How does a small helical protein hold on to a surface where a few greasy side chains lie among many charged ones? That is the problem at this site on putative DNA protection during starvation protein 2 from Abiotrophia, whose helices display methionine, valine and leucine amid mostly acidic neighbours. Covering nonpolar atoms is generally favourable, but stripping water from a charge is costly unless a partner replaces it.

The target sequence: MSTVQRLNEITANLGVLYAKLHQHHFYVKGQDFYKLHELFETQYNEVHEQFDEVAERILMIGGKPVSTLGEFLALATIKEAPYTTEKSARQMVEETVADFELFRTQLEAAIRSDIDEVSQDLLIGMKAVYDKHLWTMKAYLG

The starting design, a 70-residue minibinder: SESPEDRERLVRADRQAQRMLREGATVEEYEAFLARYRAEAEAAGGGASSEESIERMRKIVIRIIEAKAQ

The binder meets the target with its first and third helices. All the structures and binding effects described here are computed predictions, and none has been measured. Each variant is made from the best design so far and compared with it.

What happens with aspartate in place of the binder's Glu2? Predicted affinity is about the same. This loop position makes no lasting contact with the target with either side chain, so shortening it while keeping its charge probably changes little at the interface. The starting design stays.

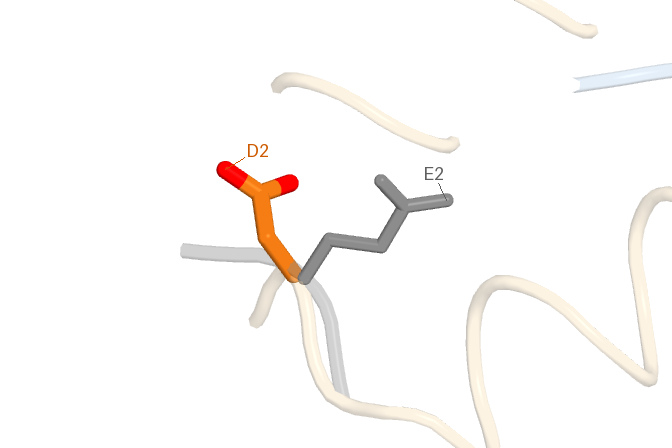
Aspartate in place of Glu2, with the old side chain gray and the new one orange; target residues, blue in the close-ups, are too distant to appear here. Each close-up shows one of several predicted models, with close polar atoms joined by dashes; the text follows the consensus of the predictions, so the two can differ.

Suppose the binder takes valine in place of Asp14, tyrosine in place of Ile60 and arginine in place of Ile62: what follows? Predicted affinity is far lower, and the variant is set aside. Asp14 had formed a salt bridge with the target's Arg57, and Ile60 had rested on the target's Val118 and Asp121, while Ile62 had no regular partner. The variant cannot be placed reliably on the target. A lost charge pair or an oversized ring could be responsible, but the effects cannot be separated.

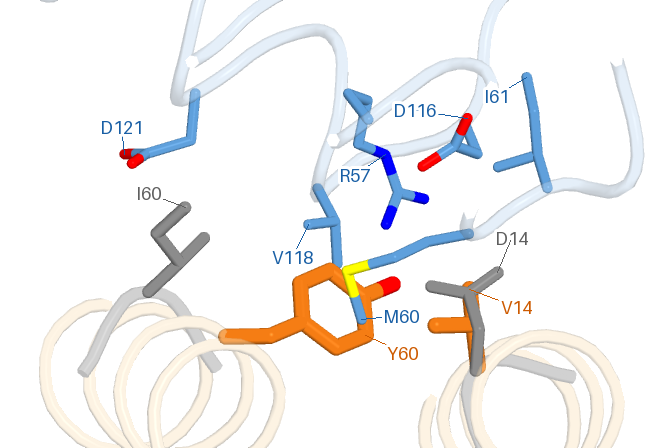
Tyrosine in place of Ile60 and valine in place of Asp14, laid onto the earlier design's pose near target Arg57, Met60, Val118 and Asp121.

What does tyrosine in place of Ala13, on the first helix, do? It gives higher predicted affinity. The alanine had no steady contact, whereas the tyrosine lies against the target's Met60, and the binder's Met57 now also meets the target's Val118. Aromatic rings pair well with methionine's polarizable sulfur, so better coverage of Met60 is a plausible reason. This becomes the best design so far.

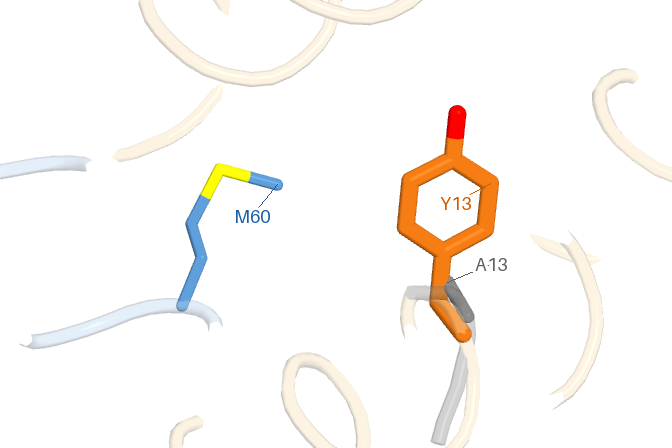
Tyrosine in place of Ala13, beside target Met60.

And leucine in place of Ile64, on the third helix? Predicted affinity hardly moves. Both isomers sit against the target's Glu117 and Val118, suggesting that either branching pattern fits. The binder's Ile60 picks up a contact with the target's Leu122, without evident benefit, and the substitution is not adopted here.

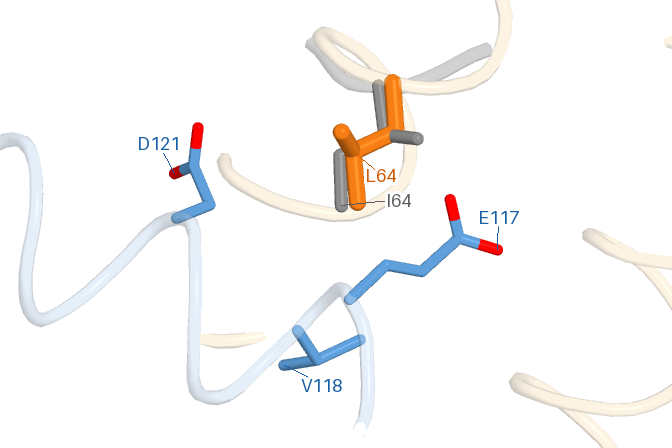
Leucine in place of Ile64, with target Glu117, Val118 and Asp121.

How does the design respond to glutamate in place of Leu10? Its predicted affinity is lower. Old and new side chains both reach from the first helix to the target's Met60, so the contact survives but its chemistry changes. A carboxylate probably makes a poorer cover for methionine than a hydrocarbon does, especially on an acidic surface. Leu10 stays.

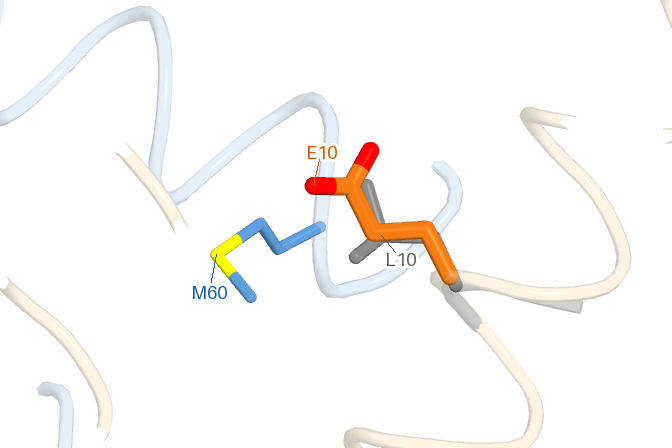
Glutamate in place of Leu10, next to target Met60.

What about phenylalanine in place of Leu10, histidine in place of Arg22 and lysine in place of Arg63? Together they leave predicted affinity far lower. Beforehand, Leu10 touched the target's Met60, Arg22 grazed its Glu117, and Arg63 paired with its Asp121. Afterwards there is no trustworthy bound arrangement to inspect. Substitutions that look moderate on paper still alter shape and reach, though none can be singled out, and none is kept.

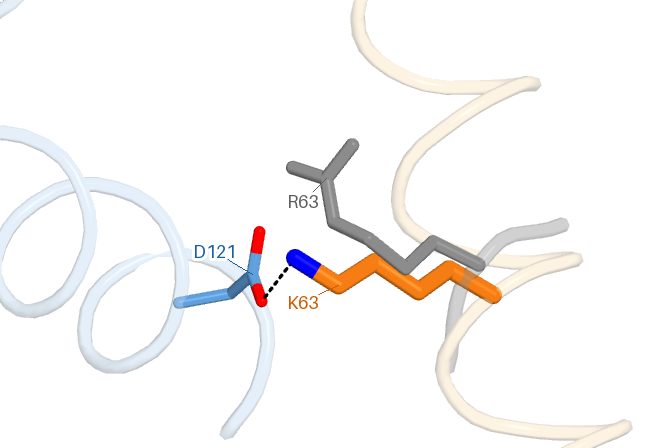
Lysine in place of Arg63, with target Asp121.

Where do threonine in place of Ser53, proline in place of Arg56 and glutamate in place of Arg63 lead? To far lower predicted affinity. The binder's Ser53 had hydrogen-bonded to the target's Glu56, while Arg56 formed salt bridges with target Glu53 and Glu56, and Arg63 with target Asp121. No dependable complex emerges for the variant. Proline may disrupt the third helix, and glutamate may repel Asp121, but both explanations are inferences from a combined change. All three are dropped.

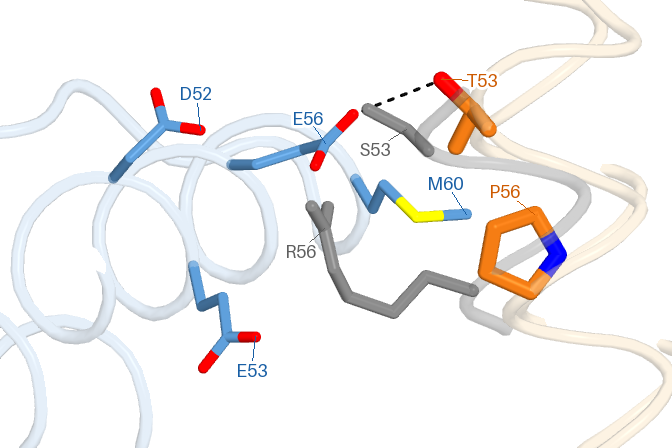
Threonine in place of Ser53 and proline in place of Arg56, with target Asp52, Glu53, Glu56 and Met60.

What comes of glutamine in place of Arg7, asparagine in place of Ser53 and leucine in place of Ile64? Predicted affinity is higher, and all three are carried forward. Arg7 had hydrogen-bonded to the backbone of the target's Gly63; Gln7 keeps that bond, adds one to the backbone of target Leu59 and nestles against that residue. Asn53 leans on the target's Glu56, where serine made a hydrogen bond. Leu64 retains the contacts with target Glu117 and Val118, and binder Ile60 again reaches target Leu122. Since Leu64 alone made little difference, the gain probably involves position 7, position 53 or the combination.

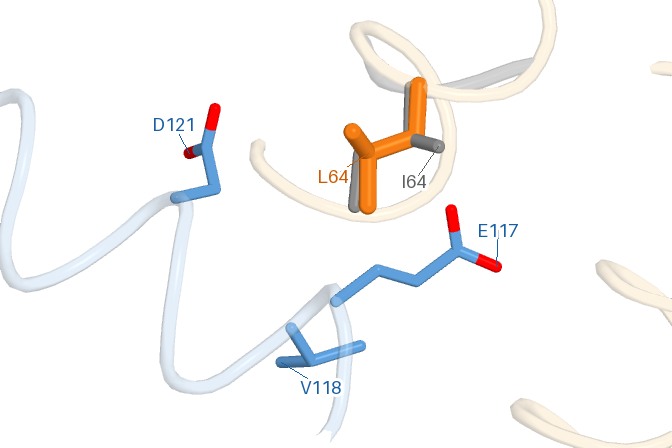
Leucine in place of Ile64, one of this variant's substitutions, near target Glu117, Val118 and Asp121.

How does leucine in place of Lys68 fare? Predicted affinity comes out lower. The lysine, near the end of the third helix, formed a salt bridge with the target's Glu117, whereas leucine finds no stable partner. The binder's Leu21 also loses touch with Glu117. The charge pair seems to help secure this edge of the interface, and Lys68 is retained.

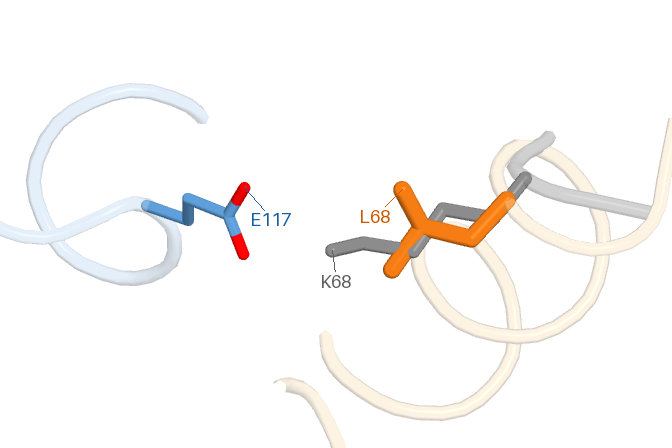
Leucine in place of Lys68, with target Glu117.

What is the effect of glutamine in place of Asp14? Predicted affinity is far lower. The aspartate had paired with the target's Arg57, and the variant has no convincing docked position. Glutamine can hydrogen-bond, but it is longer and uncharged. Because this substitution comes alone, it points to Asp14, probably through its salt bridge, as a major support of the interface. The aspartate stays.

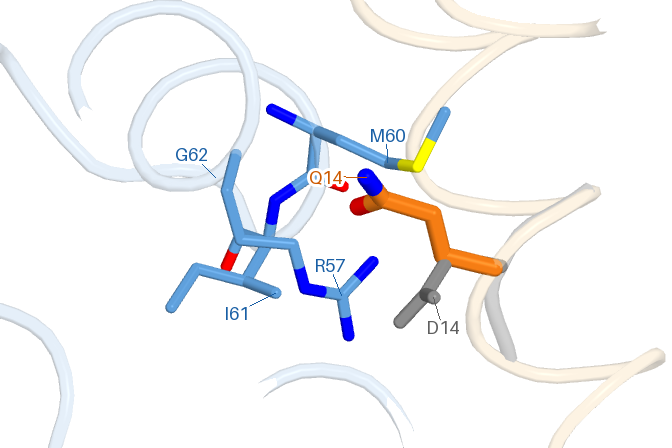
Glutamine in place of Asp14, laid onto the earlier design's pose beside target Arg57, Met60, Ile61 and Gly62.

What if alanine stands in place of Asn53? Predicted affinity is essentially unchanged. Alanine still touches the target's Glu56, so the amide appears dispensable. The binder's Glu52 now lies near the like charges of target Asp52 and Glu56, with no clear net penalty. The best design so far keeps Asn53.

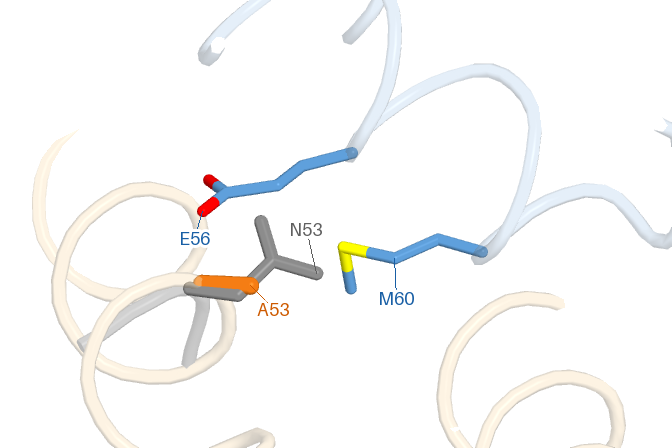
Alanine in place of Asn53, with target Glu56 and Met60.

And asparagine in place of Gln7? Here predicted affinity is lower. Glutamine bonded to the target's backbone at Leu59 and Gly63, but asparagine holds no consistent contact, and binder Ile60 parts from target Leu122. The amide is the same, so a side chain shorter by one methylene probably just fails to reach. Gln7 remains.

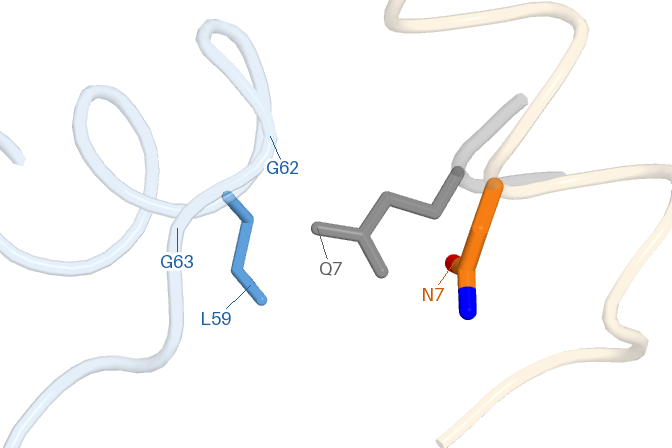
Asparagine in place of Gln7, near target Leu59, Gly62 and Gly63.

What does histidine in place of Arg63 bring? About the same predicted affinity. The salt bridge with the target's Asp121 gives way to a glancing contact. Meanwhile, binder Arg56 gains a salt bridge with target Asp52, and binder Leu64 settles against Asp121. These additions may compensate, or the original pair may contribute little. The design keeps Arg63.

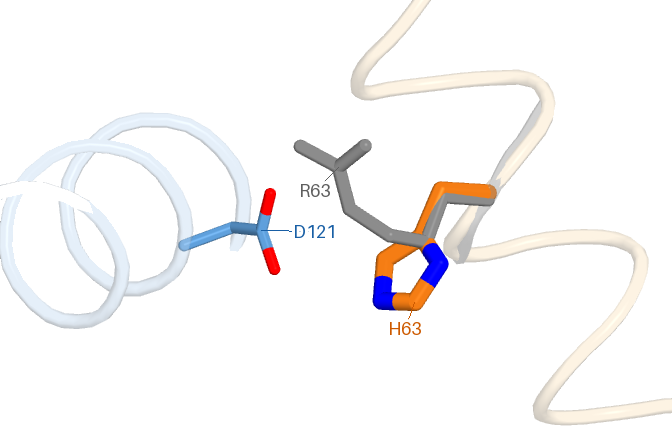
Histidine in place of Arg63, beside target Asp121.

How about leucine in place of Asn53? This variant's predicted affinity is far lower. Leucine touches the target's Met60 as well as its Glu56, but other contacts disappear: binder Gln7 with target Gly63, binder Arg56 with target Glu53, and binder Ile60 with target Leu122. Given that alanine and asparagine are both tolerated, the bulkier nonpolar group may be nudging the binder out of register. It is not kept.

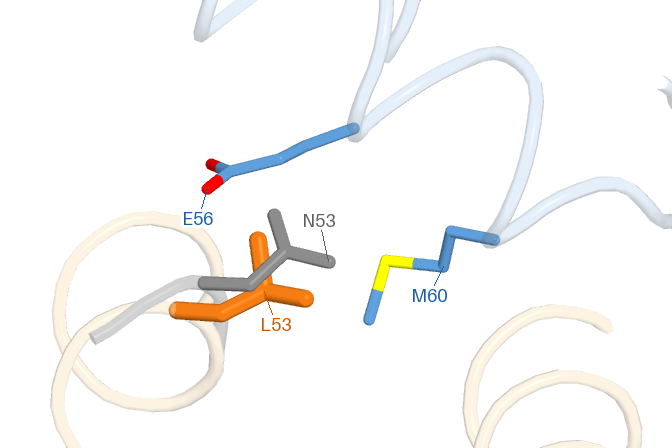
Leucine in place of Asn53, with target Glu56 and Met60.

What happens with arginine in place of Leu64? Predicted affinity is far lower. Leucine lay against the target's Glu117 and Val118. Arginine forms a salt bridge with Glu117, hydrogen-bonds to target Gln120 and touches target Asp121, but leaves Val118. The binder's Gln7, Leu21 and Ile60 also lose their respective contacts with target Gly63, Glu117 and Leu122. The new polar interactions apparently cannot repay the lost nonpolar fit and the wider disturbance, so Leu64 stays.

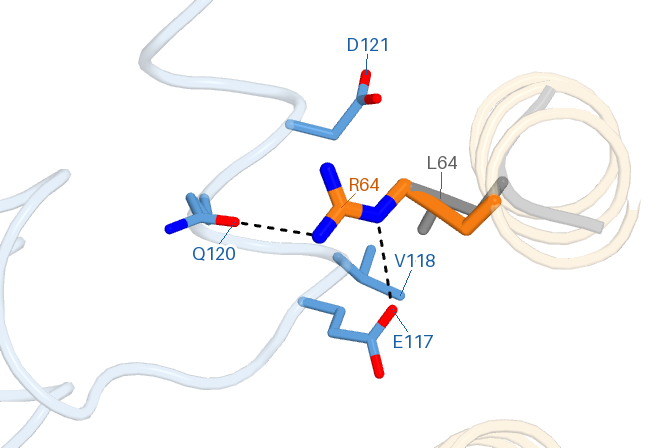
Arginine in place of Leu64, among target Glu117, Val118, Gln120 and Asp121.

Where does leucine in place of Met57, on the third helix, leave the design? With lower predicted affinity. Both side chains contact the target's Met60 and Val118, although binder Ile60 loses target Leu122. Perhaps branched leucine fits this space less comfortably than flexible methionine, but the contacts offer only that hint. The variant is set aside.

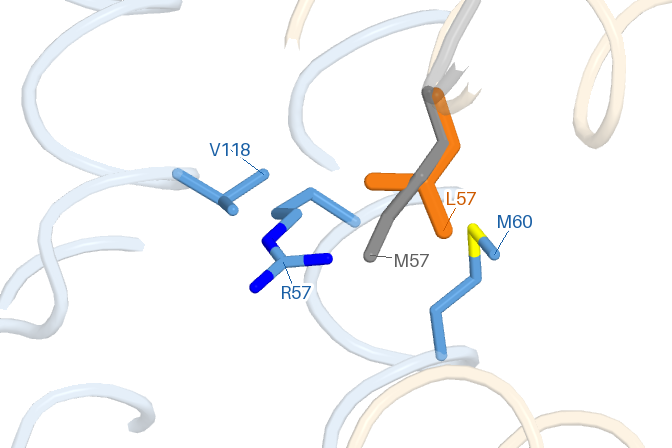
Leucine in place of Met57, with target Arg57, Met60 and Val118.

And what of histidine in place of Met57? Predicted affinity is far higher, and the substitution is adopted. Histidine keeps the contact with the target's Met60 but not with its Val118. Binder Gln7 also loses its bond to target Gly63, and binder Leu21 its contact with target Glu117. These losses do not explain the gain. A flat, partly polar ring may suit the surroundings of Met60, but that is conjecture.

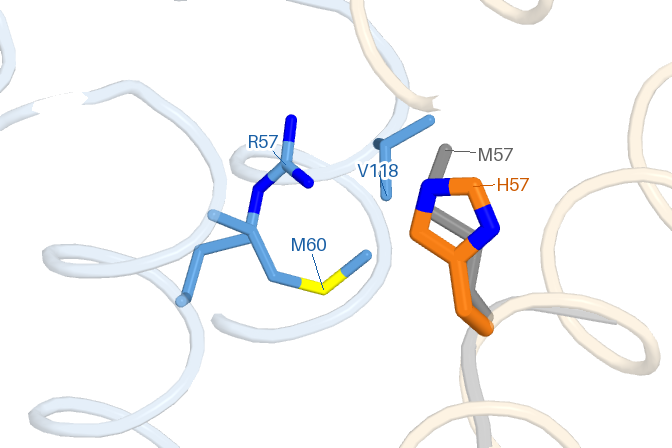
Histidine in place of Met57, with target Arg57, Met60 and Val118.

That variant is the best overall, combining Gln7, Tyr13, Asn53, His57 and Leu64, and its predicted affinity is far higher than the starting design's.

Its sequence: SESPEDQERLVRYDRQAQRMLREGATVEEYEAFLARYRAEAEAAGGGASSEENIERHRKIVIRLIEAKAQ

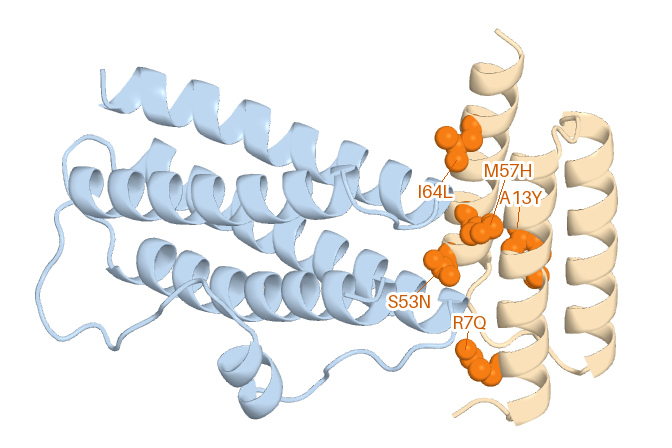
The whole final complex, with the target pale blue, the binder pale orange and the side chains that differ from the start as orange spheres.

What, then, does this target want from a binder? The predictions favour surrounding the target's Met60 with a nonpolar side chain and rings, supplied by the binder's Leu10, Tyr13 and His57, and covering the target's Val118 with aliphatic residues at binder positions 60 and 64. They favour aspartate at 14 opposite target Arg57, lysine at 68 opposite target Glu117, and a hydrogen-bonding side chain at 7 long enough to reach the target's backbone. The binder's Arg56 and Arg63 meet further acidic residues, though Arg56 is never changed alone and position 63 tolerates histidine.

The predictions disfavour removing the charge at binder position 14 or 68, introducing glutamate at 10 or arginine at 64, and placing leucine at 57 or at 53, where compact side chains fit. Throughout, modelled binding appears to depend more on how well each side chain suits its surroundings than on how many neighbours it touches.